# Fitting a nanobody to ribosomal protein bS18

An arginine next to a phenylalanine, a long charged side chain beside a flat nonpolar ring, marks a helical stretch of the target, the bacterial small ribosomal subunit protein bS18.

Target sequence: MAQQRKQQRNNTPKKQEKRYCFFKAYDIEDVDYKDIETLRRFLSSNMKIKPRRKTGLSAKYQRKVAKAIKQARIAGLLGFTAK

Starting nanobody (VHH) binder: QVQLQESGGGLVQPGGSLRLSCAASGLTVSNYLMSWYRQAPGKERELVATTSLGGTMKQYADSVKGRFTISRDNAKNTVSLQMNSLKPEDTAVYYCNLAAVGPDEDDDYWGQGTQVTVSS

Folding the sequences together gives this model.
Amino acid sequence: MAQQRKQQRNNTPKKQEKRYCFFKAYDIEDVDYKDIETLRRFLSSNMKIKPRRKTGLSAKYQRKVAKAIKQARIAGLLGFTAK
Amino acid sequence: QVQLQESGGGLVQPGGSLRLSCAASGLTVSNYLMSWYRQAPGKERELVATTSLGGTMKQYADSVKGRFTISRDNAKNTVSLQMNSLKPEDTAVYYCNLAAVGPDEDDDYWGQGTQVTVSS
Repeated sequence: MAQQRKQQRNNTPKKQEKRYCFFKAYDIEDVDYKDIETLRRFLSSNMKIKPRRKTGLSAKYQRKVAKAIKQARIAGLLGFTAK
Repeated sequence: QVQLQESGGGLVQPGGSLRLSCAASGLTVSNYLMSWYRQAPGKERELVATTSLGGTMKQYADSVKGRFTISRDNAKNTVSLQMNSLKPEDTAVYYCNLAAVGPDEDDDYWGQGTQVTVSS
């Protein structure tokens, strides 16, 4: 039952999606590769980096996130779940 | 049943400190941005602080930078706002917010607010 997440906000629309870029909206200069919970939001279930349409990131921040994910994998902080 | 419970508000003298807390139930907070907003009477709600899903990337409104610290504890499903060096202009109702990241961000949850009053 996911009804309560709406909180009477009018189950509306996707119009505001186009204004969203997580790092731009919050003026974050760098992506922290140690922030695994954040990085996982940008990975699909098969551990590939989501396309920009799904991440909502600018091109600049998409590259930074991709770099941070690779760094996290090298450091052993973020596993590979192939298949 | 998602519920956000704010606590820690109150009356404090200028220069004093308060620590706000927001406990979430009915969801796993590690999937959400966690933020604090505030709204003073007659003004629009404004973002005060936000923190990334892992809590390591933080951003603050210029008016509170250096005085407020946001933190989250994903294991306890909580977010906190440490407010130091409080000023009368910090007087407002403070709201906890959880927002999903991504194109399907209909999951935007708000607490009911806690009053902070800074007055001598």

All structures and binding effects here come from computation, not measurement. Residues are numbered sequentially along each chain rather than by an antibody scheme. Each trial modifies the working design, the best so far, and is compared with it.

## CDR2 and its neighbouring loops

Trial 1 makes the replacements M57N in the binder's CDR2 loop and Y109L in CDR3, and computed binding stays about the same. A polar amide replaces methionine and an aromatic ring is lost. Neither the starting design nor this variant has a reliable placement on the target, so contacts cannot explain the result. The starting design remains the working design.

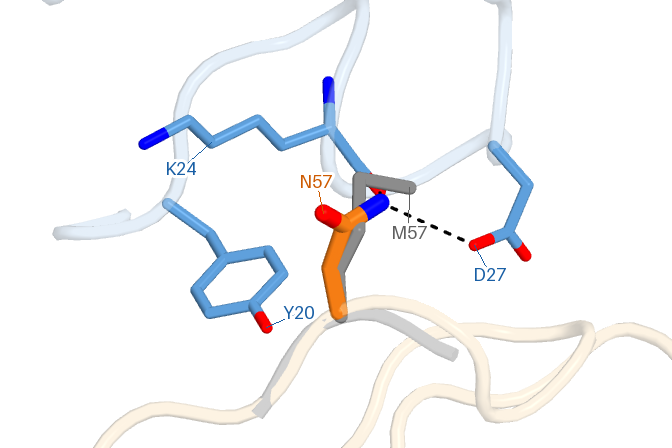
M57N near target Tyr20, Lys24 and Asp27, with the old binder laid onto the new pose; in close-ups the old side chain is gray, the new one orange and target residues blue. These views use one predicted model apiece and draw its polar contacts as dashes; the text counts only contacts that most of the models share.

Trial 2, M57R with Y109F, is predicted to impair binding. CDR2 gains a positive charge and CDR3 loses a hydroxyl, but the pose is uncertain and neither change can be singled out. Both are dropped.

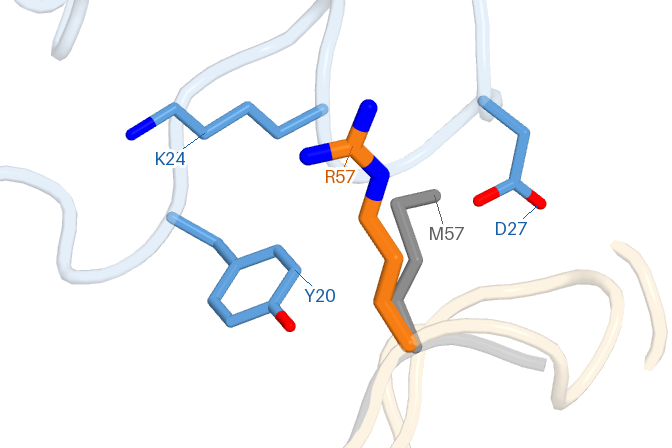
M57R near target Tyr20, Lys24 and Asp27, with the old binder overlaid on the new pose.

In trial 3, L53V in CDR2 sends computed binding down. Valine is shorter and branches closer to the backbone, so leucine's reach or shape may matter, although no dependable contacts show this. Leucine stays.

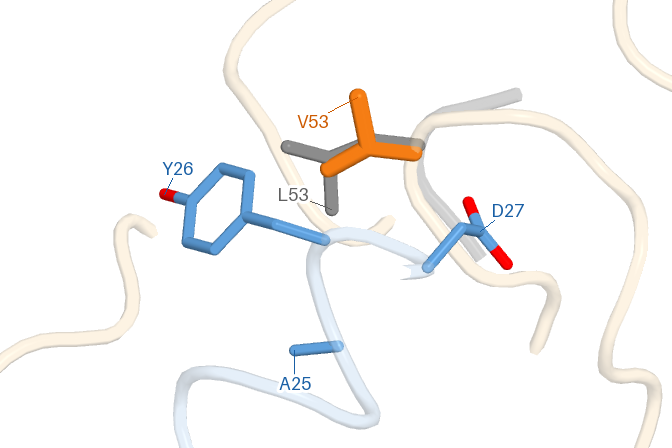
L53V beside target Ala25, Tyr26 and Asp27, with the old binder superimposed on the new pose.

Trial 4 combines G55R and T56L and is computed to be unfavorable. The pair adds bulk to CDR2 while removing a flexible glycine and a hydroxyl. With the binder's position unresolved, the cause is unknown, and the pair is set aside.

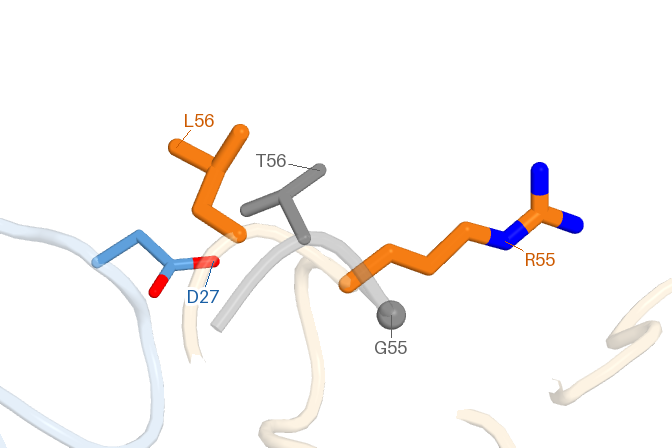
G55R and T56L near target Asp27, with the old binder laid onto the new pose.

With S30A and N31S in CDR1, trial 5 leaves computed binding essentially level. These modest trims of polar side chains produce no settled pose, and neither is kept.

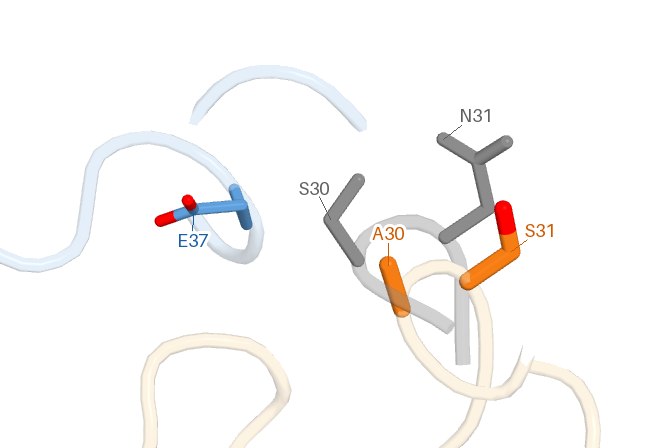
S30A and N31S with target Glu37.

Computed binding goes down in trial 6, which introduces S52H and G54N together. Both enlarge small CDR2 residues and might crowd the loop, though the placement is too uncertain to confirm that. The working design is unchanged.

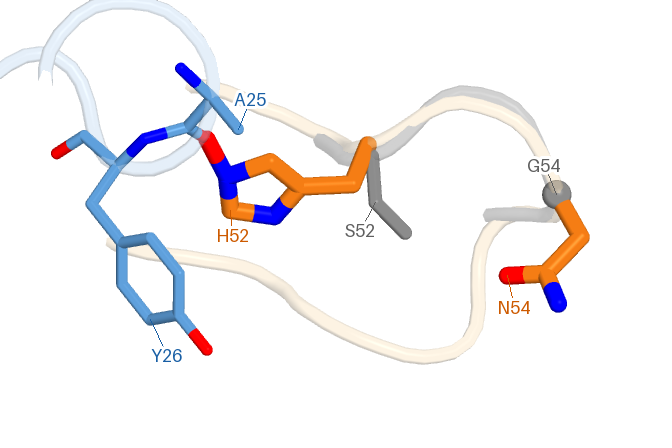
S52H and G54N near target Ala25 and Tyr26, with the old binder overlaid on the new pose.

Trial 7 pairs S52L with M57I and is predicted to impair binding. In CDR2, a small hydroxyl-bearing residue becomes a larger hydrocarbon, and flexible methionine becomes branched isoleucine. There are no trustworthy contacts to interpret, and the pair is discarded.

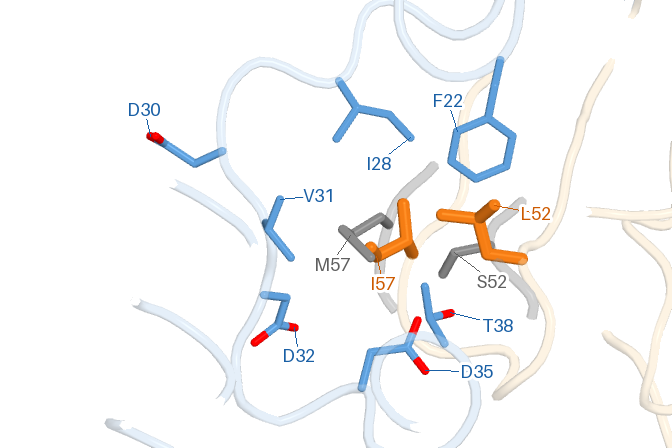
S52L and M57I among target residues including Phe22, Ile28, Asp35 and Thr38.

In trial 8, G54K in CDR2 and P103K in CDR3 are computed to be unfavorable together. Extra positive charge may suit this lysine- and arginine-rich target poorly, or losing glycine and proline may alter the loops. No reliable pose distinguishes these possibilities, and neither lysine is kept.

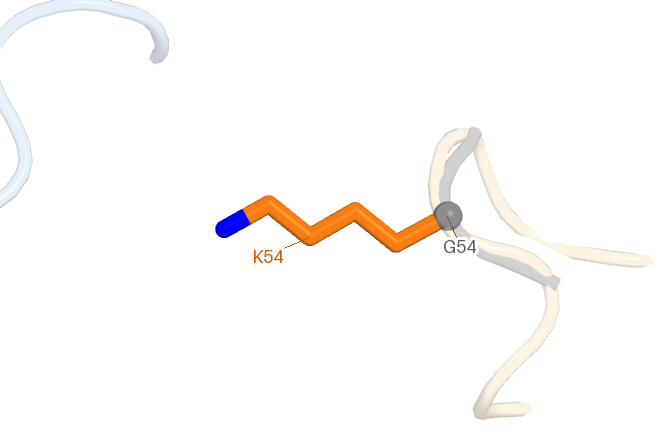
G54K, with the old binder laid onto the new pose and no target residue close enough to draw.

Trial 9 makes T50A and S52L, and computed binding falls. Both remove CDR2 hydroxyls, the pose stays undefined, and both are dropped. Every pair that enlarges binder Ser52 has fared poorly, suggesting a preference for a small residue, though that replacement is never isolated.

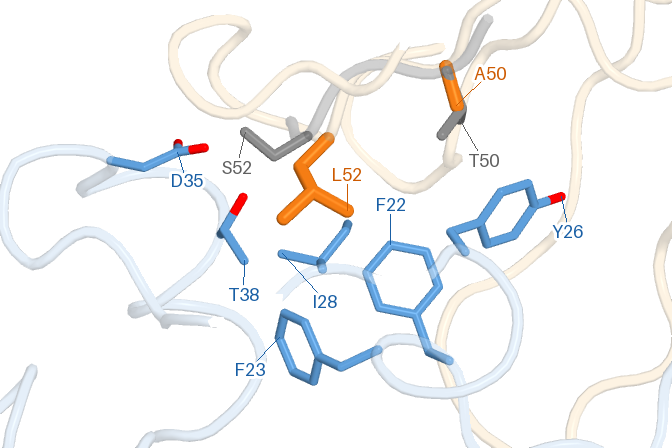
T50A and S52L with target residues including Phe22, Tyr26 and Asp35.

G54H and P103I, in trial 10, are predicted to impair binding, again without a dependable placement. Since these fare poorly as the lysines did, loss of the glycine or proline backbone geometry is a more plausible shared cause than charge alone. The starting design still stands.

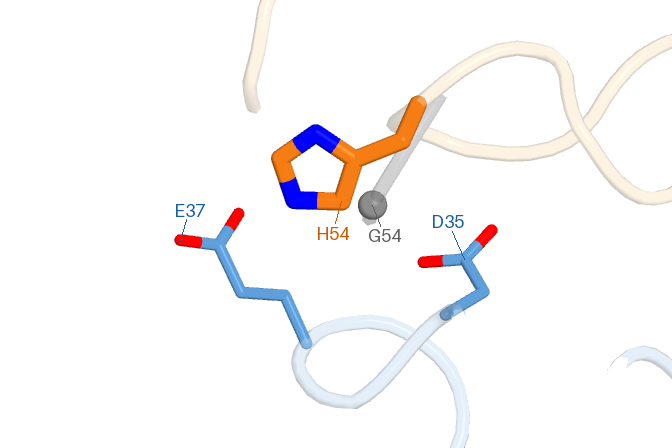
G54H near target Asp35 and Glu37.

## CDR3, CDR1 and the target's aromatic residues

Trial 11 makes G102L and D108E in CDR3, and computed binding goes up sharply. The previously unplaced binder now has a well-defined pose, with its Leu102 against target Phe42 and its Glu108 against target Thr12. Leucine offers the aromatic ring a nonpolar surface that glycine lacks, which could anchor the loop, while glutamate extends an acidic side chain by a carbon. The trial does not separate their contributions, and both enter the working design.

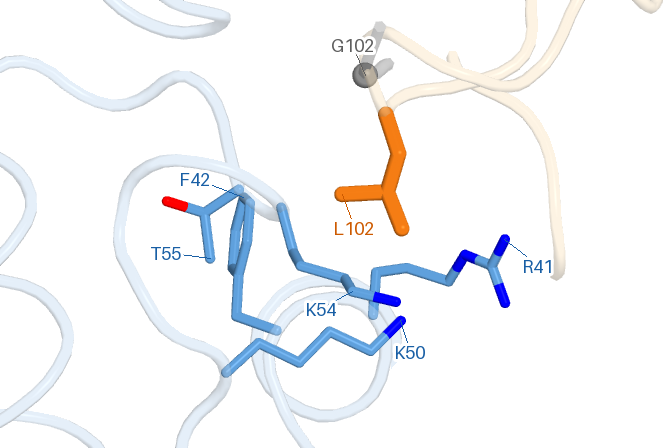
G102L with target Arg41, Phe42, Lys50, Lys54 and Thr55.

Trial 12, L33V in CDR1, is predicted to improve binding. Leucine and valine both rest against target Phe22 and Tyr26, so the contact partners do not explain the gain. The more compact valine may fit those rings better while keeping the contact nonpolar. Val33 is carried forward.

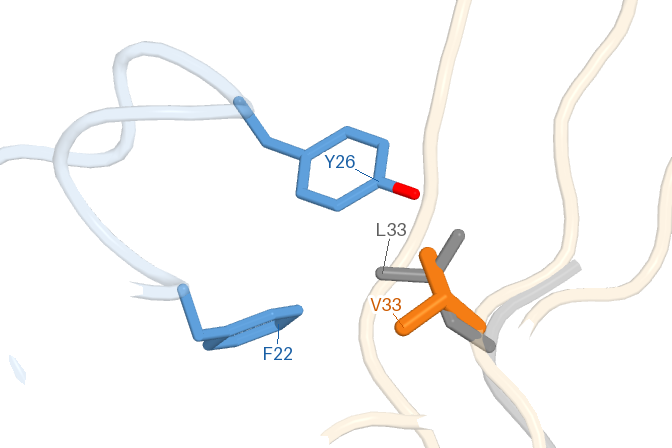
L33V beside target Phe22 and Tyr26.

## The loops around the target's charged residues

In trial 13, G55T in CDR2 and P103E in CDR3 take computed binding down steeply. Beforehand, binder Gly55 grazes target Asp35, and binder Pro103 nestles against target Tyr20, Lys54, Thr55 and Gly56. Afterwards, the binder can no longer be placed reliably. Proline's rigid ring may shape CDR3 for this surface, which would fit the losses in pairs containing lysine or isoleucine there. A branched threonine could also strain CDR2, so the cause remains open. Neither replacement is kept.

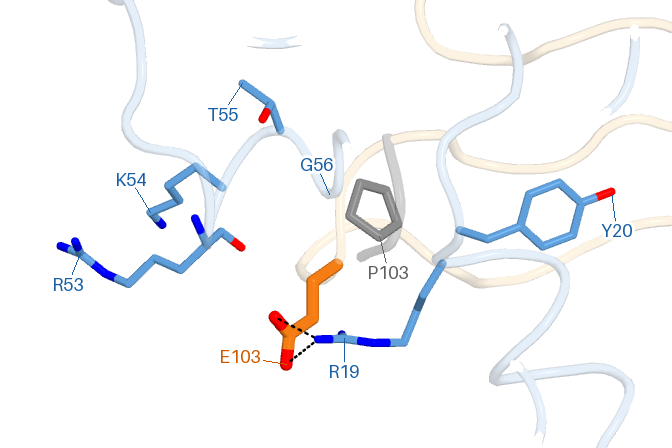
P103E with target Arg19, Tyr20, Arg53, Lys54, Thr55 and Gly56.

Trial 14 combines D106E and Y109F in CDR3, with no appreciable change in computed binding. Binder Asp106 only brushes target Arg5, and Glu106 has similarly faint contact with target Lys14 and Lys15. Neither ring at binder position 109 engages the target consistently. Both positions appear peripheral, and the working design stays as it is.

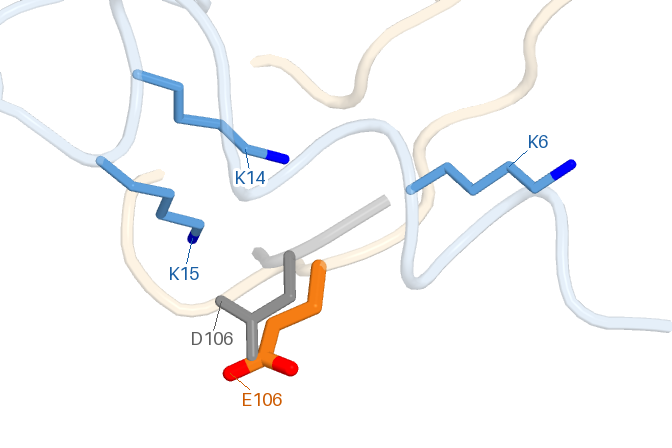
D106E near target Lys6, Lys14 and Lys15.

N31D in CDR1, trial 15, leaves computed binding about where it was. Binder Asn31 makes glancing contact with target Arg41, whereas the aspartate has no persistent target contact. A nearby opposite charge evidently does not guarantee a salt bridge. Asparagine is retained.

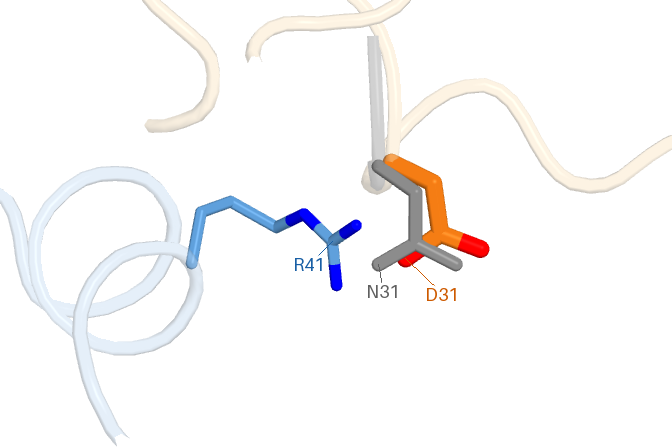
N31D near target Arg41.

Trial 16 brings G55N in CDR2 and V101L in CDR3, a pair computed to be favorable. Binder Asn55 skims target Asp35, much as glycine did. Binder Leu101 keeps valine's contacts with target Phe22, Arg41 and Phe42 but loses the backbone hydrogen bond to target Tyr20. Elsewhere, binder Asn31 now lies against target Arg41 and forms a backbone hydrogen bond to it, while binder Thr56 loses its backbone hydrogen bond to target Asp35. The longer leucine may fill the aromatic patch better and shift how the loops sit, but neither replacement is tested alone. Both are kept.

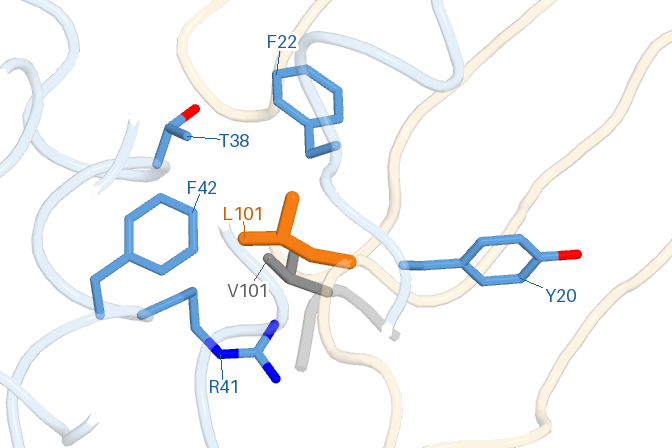
V101L among target Tyr20, Phe22, Thr38, Arg41 and Phe42.

## The whole interface

The best design overall carries L33V, G55N, V101L, G102L and D108E. Its computed binding is far above that of the start, and its interface is predicted with confidence.

Final sequence: QVQLQESGGGLVQPGGSLRLSCAASGLTVSNYVMSWYRQAPGKERELVATTSLGNTMKQYADSVKGRFTISRDNAKNTVSLQMNSLKPEDTAVYYCNLAALLPDEDDEYWGQGTQVTVSS

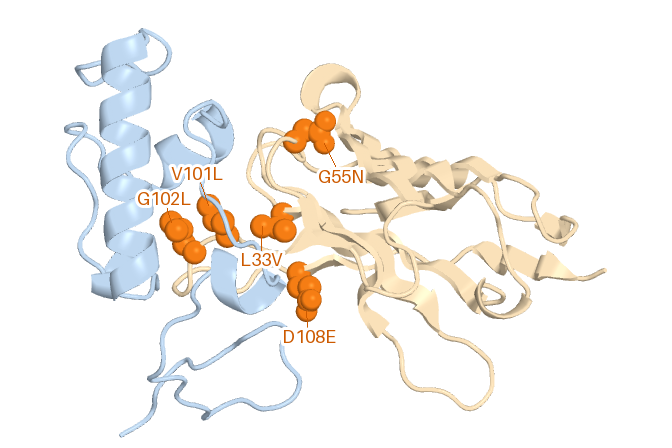
The final complex, with the target pale blue, the binder pale orange and side chains that differ from the start as orange spheres.

The predictions favor aliphatic side chains of suitable size against the target's aromatic residues: binder Val33 at target Phe22 and Tyr26, Leu101 at target Phe22 and Phe42, and Leu102 at target Phe42. Only the valine's benefit is isolated. Target Arg41 offers both a long chain and a charge, meeting binder Asn31, Leu53 and Leu101 and forming a salt bridge with binder Glu105.

Near the target's acidic loop, the predictions favor small or polar CDR2 residues. Binder Ser52 and the backbone of Gly54 hydrogen-bond to target Asp35, and binder Thr56 bonds to target Asp32 and Asp35. Alongside them, the binder's flexible Met57 covers a patch including target Phe23, Ile28 and Val31, its Thr50 meets target Tyr26, and its Gln59 bonds to the backbone of target Asp27. In CDR3, the predictions favor keeping Pro103 against target Lys54, Thr55 and Gly56.

The binder changes they discourage are shortening Leu53 to valine and, on the less direct evidence of paired replacements, enlarging Ser52 or Gly54, replacing Pro103, or adding positive charge to CDR2.